The target was a bacterial TfoX/Sxy family protein: MPYNEALAEKVRRALAGTEGLTEKKMFGGVAFLVDGAMCVGVDKDDLIVRCAKEETDALLAQEGVREFDLYGGRPMKGWLLLGPEATGTAAGFTAWIDFARGQALRPQKSAGRRPKTP

The starting binder was a nanobody, numbered sequentially along its chain: QVQLVESGGGLVQAGGSLRLSCAASESISNFYAMGWFRQAPGPEREFVATIYLSDGETYYRNSVKGRFTISRDNAKNTVYLQMNNMKPEDTAVYYCAALRLGSNGWGFFDEYWGQGTQVTVSS

Backbone model:
Amino acid sequence: MPYNEALAEKVRRALAGTEGLTEKKMFGGVAFLVDGAMCVGVDKDDLIVRCAKEETDALLAQEGVREFDLYGGRPMKGWLLLGPEATGTAAGFTAWIDFARGQALRPQKSAGRRPKTP
Amino acid sequence: QVQLVESGGGLVQAGGSLRLSCAASESISNFYAMGWFRQAPGPEREFVATIYLSDGETYYRNSVKGRFTISRDNAKNTVYLQMNNMKPEDTAVYYCAALRLGSNGWGFFDEYWGQGTQVTVSS
């Protein structure tokens, strides 16, 4: 199974009504985007969220928060994997979804550009 | 539109070698990483090897370490997978993938995939 569909549906319901919400399937996962900006990804039983690069090490100290790597390679600063220990309670899940939404609403680094659709 | 074209697949006897090529329609220095995945019967593609294009660092699935080598030729916009000492369990469709990160980091990864090339290892 490339990703937990029940978890993806839970994220979809939690983000329902968010203006500019889109979904993008990717090999091995699904990503939820707000105005083209990464909000939450789902990979297997984990959530993928962004954070400020300088906050990465501090957030990794939280229970259930792990380094995100891509294609089995090097860890990426500014990205977090959230396992069931972080998201398995309603409070934890809601807090991380709120965190992720806040990250997606931060000002864009690249003025006036939007990701192109396939 | 980015295109990735695999070649070099085919039938090989156990213990033999094949080299796969993945030619990109643009400079591979434009990508963050390129890699190879494979799919045997079933829904999941599994990671095989990755190369990071800024510094050439490589990573491999444990079961292929020491047998497979990923490499690149920037002048030809091509990434290779040299597969040595092949085993029947290496039989799969092999896919080339490329990743581009957005310049501002706000888009998720732009993923590009080739069409796949069949590799069959006979006993």

All structures and outcomes described here were computed, and none was measured in an experiment.

The first variant, Tyr32→Val/Gly105→Pro, ranked lower than the starting nanobody. Neither design could be placed reliably on the target, so no contacts could explain the effect of these CDR1 and CDR3 substitutions.

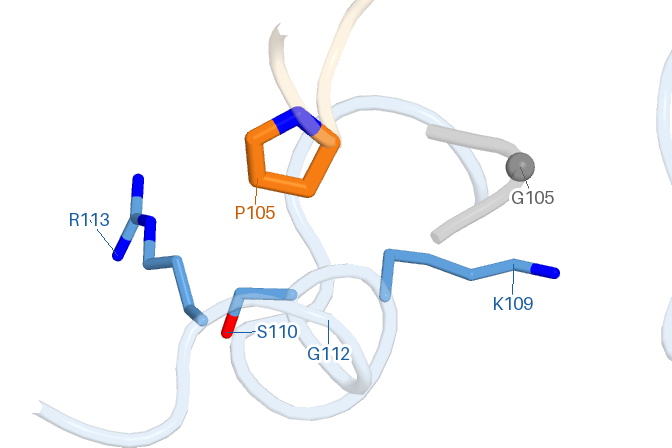
Gly105→Pro near target Lys109, Ser110 and Arg113, with the old binder laid onto the new pose (old side chain gray, new one orange, target residues blue). In every panel, a dashed line is a polar contact in that particular model; some don't hold up in repeat predictions, and the text doesn't count them.

Glu57→Arg/Phe108→Met also ranked lower. It reversed a charge in CDR2 and removed an aromatic ring from CDR3, but the binding mode stayed uncertain and the cause unclear.

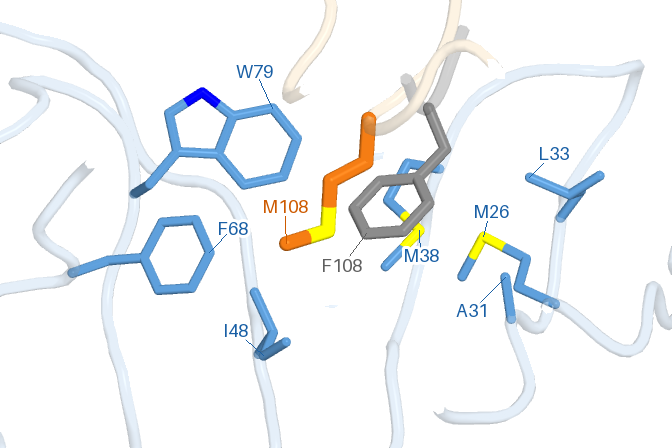
Phe108→Met near target Met26, Met38, Phe68 and Trp79.

Tyr52→Glu was predicted to be damaging. Exchanging this CDR2 ring for a carboxylate again gave no dependable model of the complex, and the starting sequence remained the incumbent.

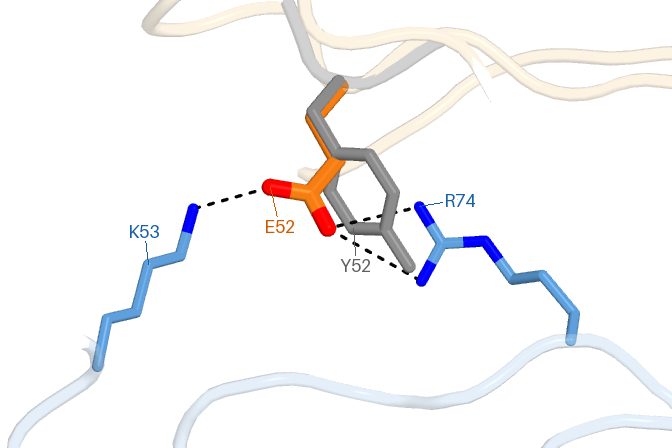
Tyr52→Glu near target Lys53 and Arg74, with the old binder laid onto the new pose.

With Tyr59→Phe/Leu99→Ala/Ser103→Ala/Phe108→Trp, the modelled interface improved greatly. A defined pose emerged, in which Phe59 of CDR2 lay against the target's Gly73 and Arg74. In CDR3, Ala99 met target Tyr71, Ala103 made no consistent contact, and Trp108 nestled among target Met26, Met38, Phe68, Leu70 and Trp79. A broad indole suits such a hydrophobic pocket, although this variant could not divide the credit among its substitutions. All four were carried forward.

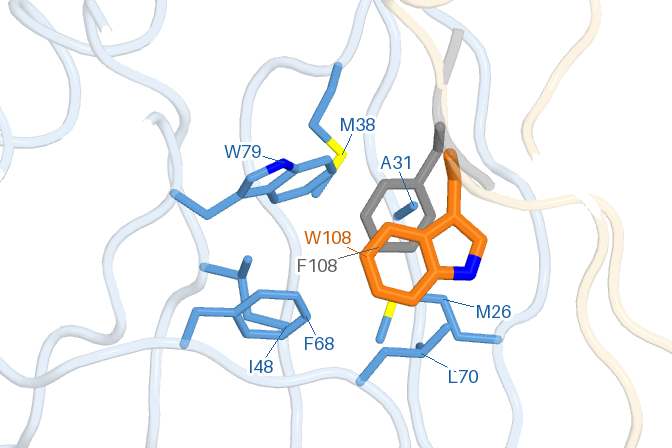
Phe108→Trp among target Met26, Met38, Phe68, Leu70 and Trp79.

Trp106→Arg ranked higher and became the incumbent. Both residues at this CDR3 position touched target Ala37 and formed a backbone-to-backbone hydrogen bond with Met38. Arginine traded contact with target Lys109 for Gln108, and its backbone gained a hydrogen bond to Arg50. Elsewhere, binder Trp108 reached target Ile48, and binder Glu111 reached Phe27. No salt bridge appeared, so the gain may have come from a better-seated loop.

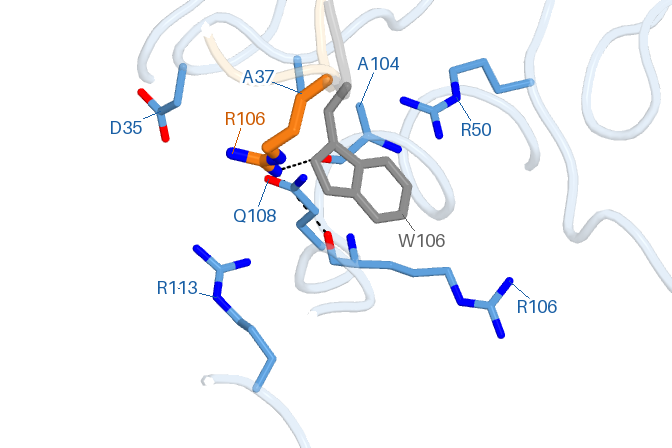
Trp106→Arg near target Asp35, Ala37, Arg50 and Gln108.

Gly107→Phe was predicted to be severely damaging. This CDR3 glycine had only grazed the target's Gly36, Ala37, Met38 and Trp79, yet its replacement left no reliable pose. The loop probably needed either the close approach or the backbone freedom that glycine allows.

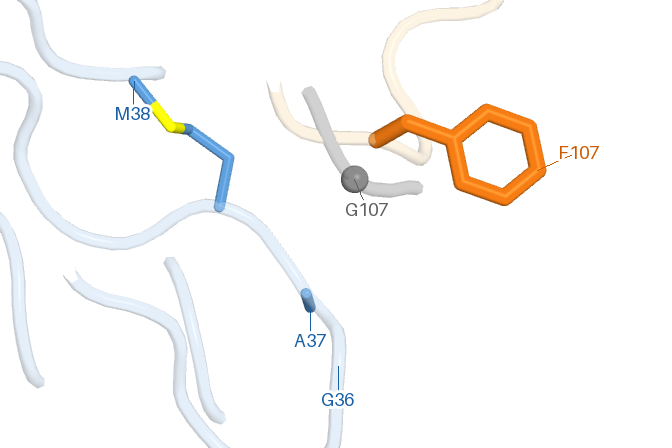
Gly107→Phe beside target Gly36, Ala37 and Met38.

Ala33→Val/Glu57→Asp was predicted to be advantageous, and both substitutions were kept. In CDR1, alanine had scarcely reached target Tyr71, whereas the branched valine rested against both Leu70 and Tyr71. In CDR2, the shorter aspartate gave up packing against target Arg74 but preserved the salt bridge. New hydrogen bonds linked the binder's Ala98 backbone to target Tyr71, its Asn104 to the Gly36 backbone, and its Phe109 backbone to Lys24. Fuller hydrophobic packing was a plausible cause, though neither substitution was tested alone.

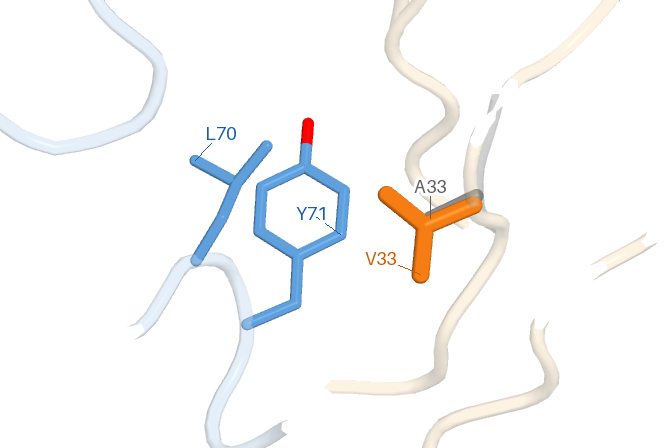
Ala33→Val beside target Leu70 and Tyr71.

Val33→Leu/Phe59→Trp ranked far lower than the incumbent. Valine's contacts with target Leu70 and Tyr71, and phenylalanine's with Gly73 and Arg74, gave way to an uncertain pose. Both replacements were larger, and either might have crowded this target loop.

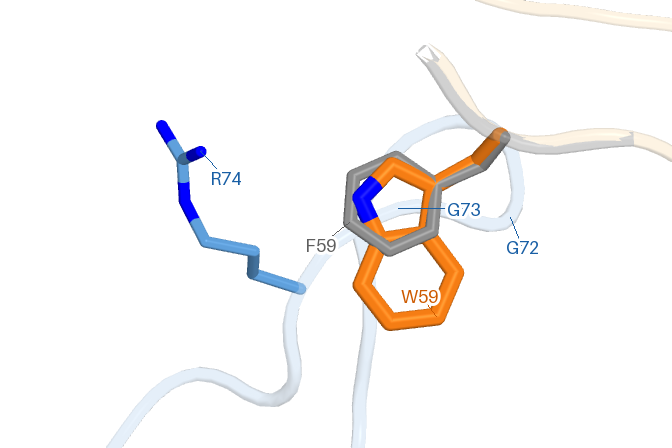
Phe59→Trp near target Gly72, Gly73 and Arg74, with the variant laid onto the earlier design's pose.

The modelled interface deteriorated sharply with Asp55→Trp/Ala97→Pro/Gly107→Pro/Phe109→Ile. In CDR2, Trp55 merely brushed target Arg74, where aspartate had formed a salt bridge. In CDR3, Pro97 kept target Tyr71 but lost Phe27. Pro107, which has no amide hydrogen to donate, lost the backbone hydrogen bond with target Gly36 and touched Arg50 instead. Ile109 still met target Leu70, Met76 and Trp79, but its backbone no longer bonded to Lys24. The pose shifted and further contacts disappeared, so no single substitution could be blamed.

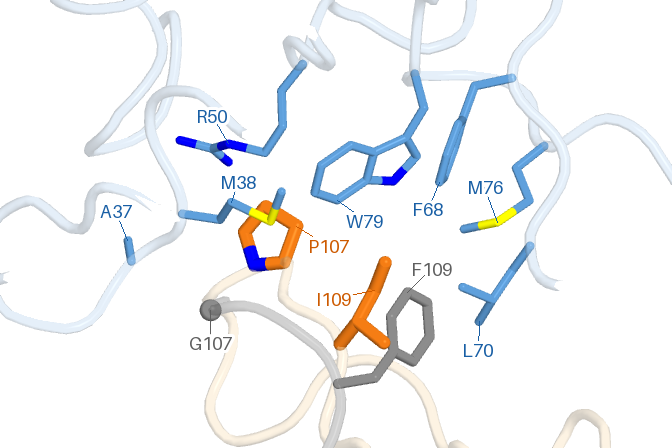
Phe109→Ile and Gly107→Pro near target Met38, Arg50, Leu70, Met76 and Trp79.

Leu53→Ile left the ranking essentially unchanged and was not adopted. Neither isomer at this CDR2 position made lasting contact with the target, which probably explained the indifference.

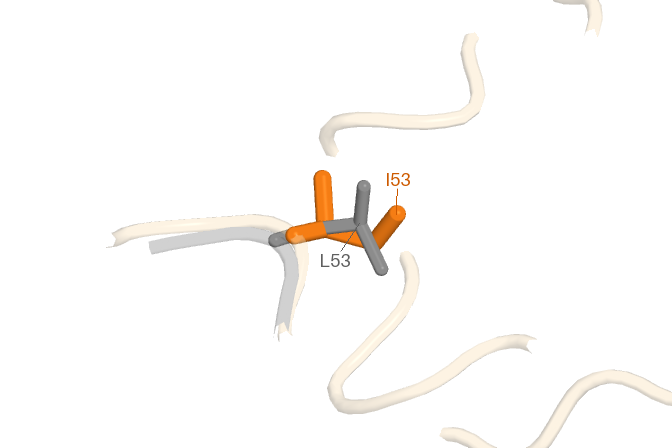
Leu53→Ile, with no target residue close enough to be drawn.

Tyr32→Val, this time alone, was predicted to be tolerated. Valine lost the tyrosine's contact with target Leu70, and binder Trp108 lost touch with target Ile48, so both contacts appeared dispensable. With nothing gained, the incumbent kept Tyr32.

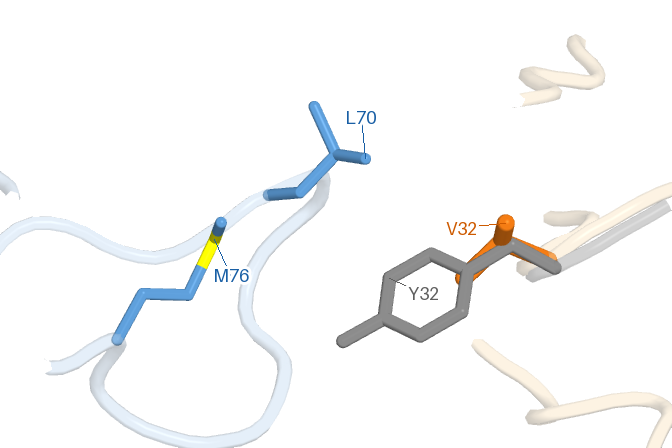
Tyr32→Val near target Leu70 and Met76.

Val33→Ala/Asn104→Gly ranked much lower. Alanine retained only a faint contact with target Tyr71 and none with Leu70, while glycine lacked the side chain that had hydrogen-bonded to the target's Gly36 backbone. Binder Phe37 and Ala97 also parted from target Phe27, and binder Glu44 stopped packing against target Lys44. Trimming the two side chains seemed to loosen the interface well beyond their own sites.

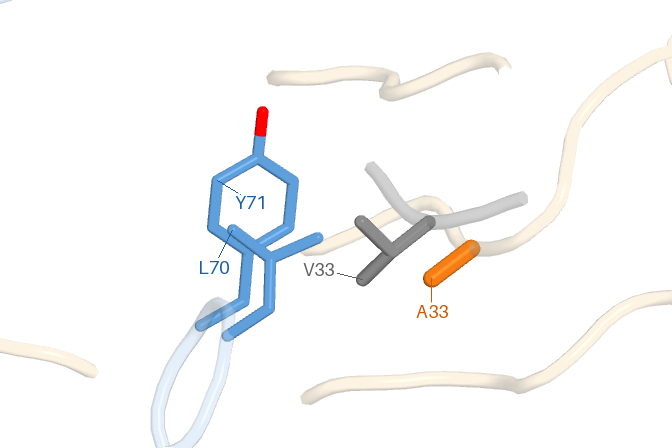
Val33→Ala beside target Leu70 and Tyr71.

For Ala99→Arg/Glu111→Leu, the prediction was heavy damage. Both original CDR3 residues had lain against target Tyr71, and Glu111 had also touched Phe27 and hydrogen-bonded to its backbone. The variant had no trustworthy pose. A long arginine may not have fitted in alanine's place, and leucine's side chain could not supply the hydrogen bond.

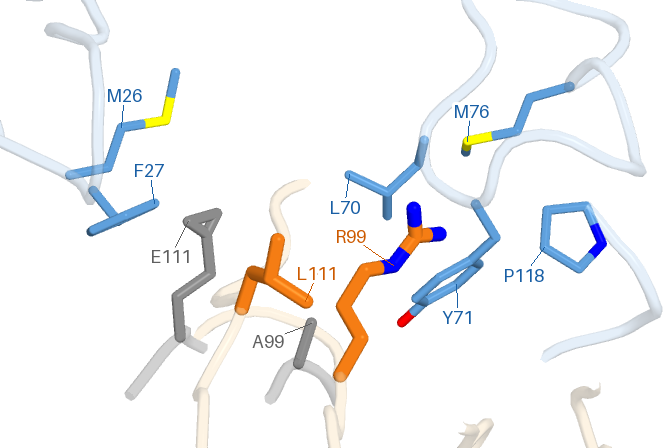
Glu111→Leu and Ala99→Arg near target Phe27, Leu70 and Tyr71.

Thr50→Leu/Phe59→Glu/Ala98→Tyr/Glu111→Met likewise ranked far lower. In the incumbent, Thr50 of CDR2 had packed against target Tyr71 and hydrogen-bonded to its backbone, and the Ala98 backbone had bonded to the same tyrosine. Phe59 had covered target Gly73 and Arg74, and Glu111 had engaged Phe27 and Tyr71. The variant removed two hydrogen-bonding side chains and a ring while adding bulk at position 98, but without a credible pose these effects could not be separated.

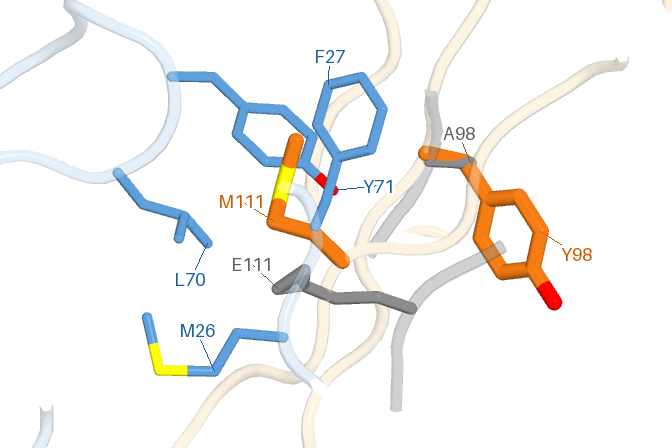
Glu111→Met and Ala98→Tyr near target Phe27, Leu70 and Tyr71, with the variant laid onto the earlier design's pose.

Under Tyr32→Ser/Ala103→Val, the modelled interface deteriorated markedly. Serine lost the contact with target Leu70, and position 103 stayed clear of the target. Binder Glu44 lost its salt bridge to target Lys44, and binder Asn104 its hydrogen bond to Gly36. Since losing the Leu70 contact had been harmless with Val32, the direct contacts did not explain the drop. Serine's polarity, or an effect of Val103 on the shape of CDR3, might have been responsible.

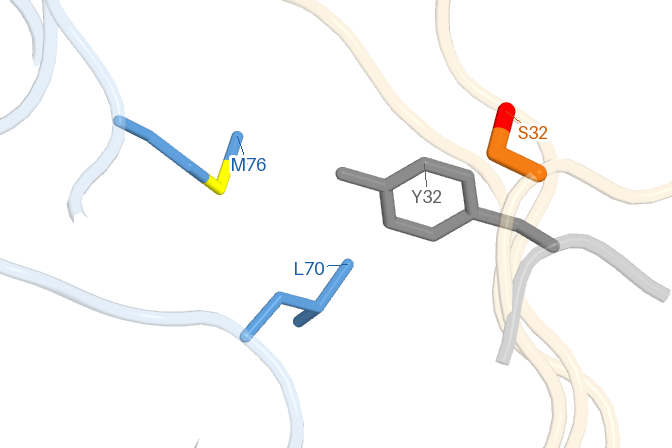
Tyr32→Ser near target Leu70 and Met76.

Tyr52→Lys was predicted to be strongly damaging. The tyrosine had lain against target Gly73 and Arg74 and hydrogen-bonded to the Arg74 backbone. Lysine still touched Arg74 but placed a like charge beside it. The pose moved, and although the binder's Gly105 backbone gained a hydrogen bond to target Arg50, binder Phe47 and Ala97 came away from target Tyr71. Repulsion may have contributed, but glutamate had also ranked lower here in the starting design, suggesting that tyrosine's ring and hydroxyl mattered in themselves.

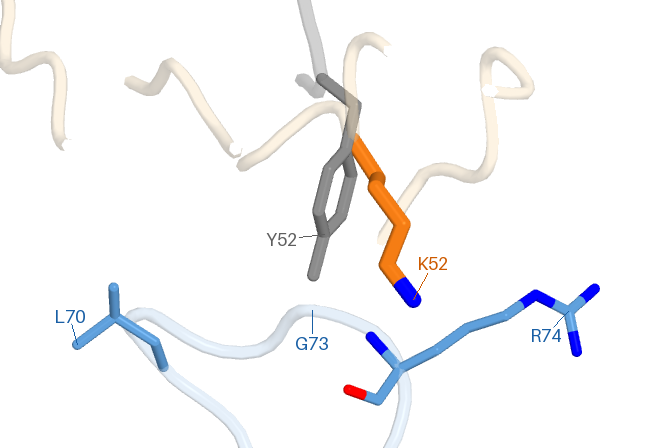
Tyr52→Lys near target Leu70, Gly73 and Arg74.

Ala99→Leu, which restored the starting residue, ranked far below the incumbent. Leucine touched target Leu70 instead of Tyr71, and binder Val33 lost both of those partners. The larger side chain apparently displaced its neighbor from the target loop. This isolated the value of Ala99 in the incumbent and agreed with the earlier result for the variant carrying Arg99.

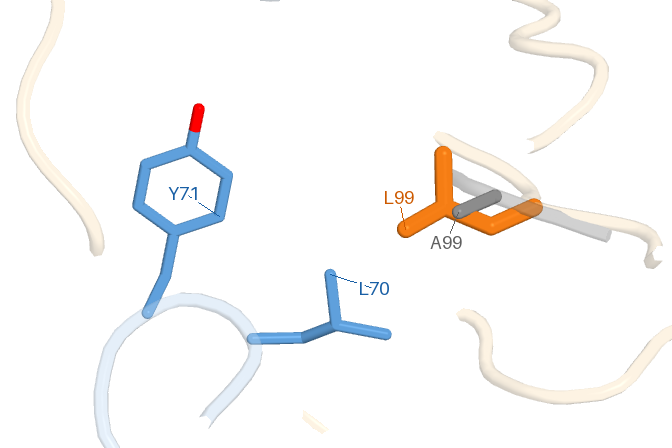
Ala99→Leu beside target Leu70 and Tyr71.

With Asp55→Ser/Trp108→Leu, the modelled interface deteriorated severely. Asp55 had formed a salt bridge with target Arg74, and Trp108 had spanned target Met26, Ala31, Met38, Ile48, Phe68, Leu70 and Trp79. No convincing pose remained. Serine lacked the charge and leucine probably underfilled the pocket, but their separate costs were unknown.

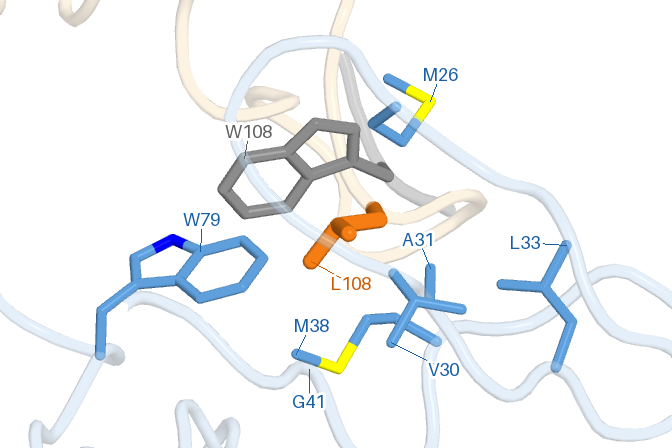
Trp108→Leu among target Met26, Ala31, Met38 and Trp79.

The best design overall carried Ala33→Val/Glu57→Asp/Tyr59→Phe/Leu99→Ala/Ser103→Ala/Trp106→Arg/Phe108→Trp. It ranked far higher than the start and had a confidently predicted interface: QVQLVESGGGLVQAGGSLRLSCAASESISNFYVMGWFRQAPGPEREFVATIYLSDGDTFYRNSVKGRFTISRDNAKNTVYLQMNNMKPEDTAVYYCAAARLGANGRGWFDEYWGQGTQVTVSS

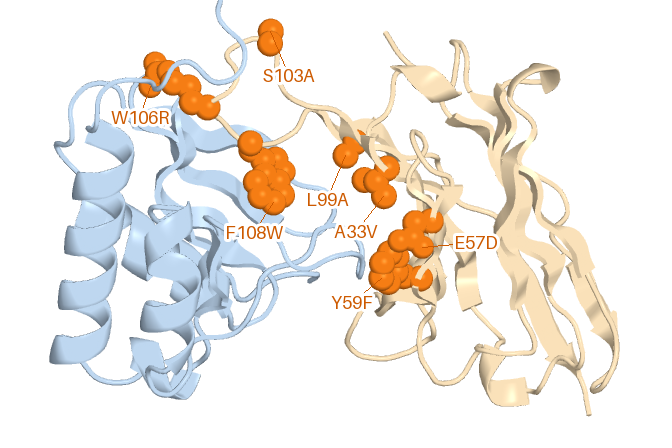
The final complex, with the target pale blue, the binder pale orange and the side chains that differ from the start as orange spheres.

The predictions favored a large aromatic residue, tryptophan, at binder position 108, filling the target's hydrophobic pocket around Met26, Met38, Phe68 and Trp79, with binder Phe109 packed alongside. Just before it, they favored Arg106 and Gly107, whose backbones paired with target Met38 and Gly36, and a hydrogen-bonding asparagine at 104.

Around target Leu70 and Tyr71, the models preferred compact side chains: valine at binder position 33, alanine at 97 to 99, and threonine at 50. Target Phe27 was met by binder Glu111 and by framework residues including Phe37 and Trp113. Target Gly73 and Arg74 were best served by the binder's rings, Tyr52 and Phe59, with Asp55 and Asp57 balancing the arginine. Further salt bridges joined binder Asp110 to target Lys24 and binder Glu44 to target Lys44.

Binder positions 32 and 53 accepted valine and isoleucine, respectively. The clearest things to avoid, on these predictions, were bulk at 99 or 107 and a charged replacement for Tyr52. Shrinking Trp108, resizing Val33, and removing the carboxylates at 55 or 111 also looked unfavorable, though these were tested only alongside other substitutions.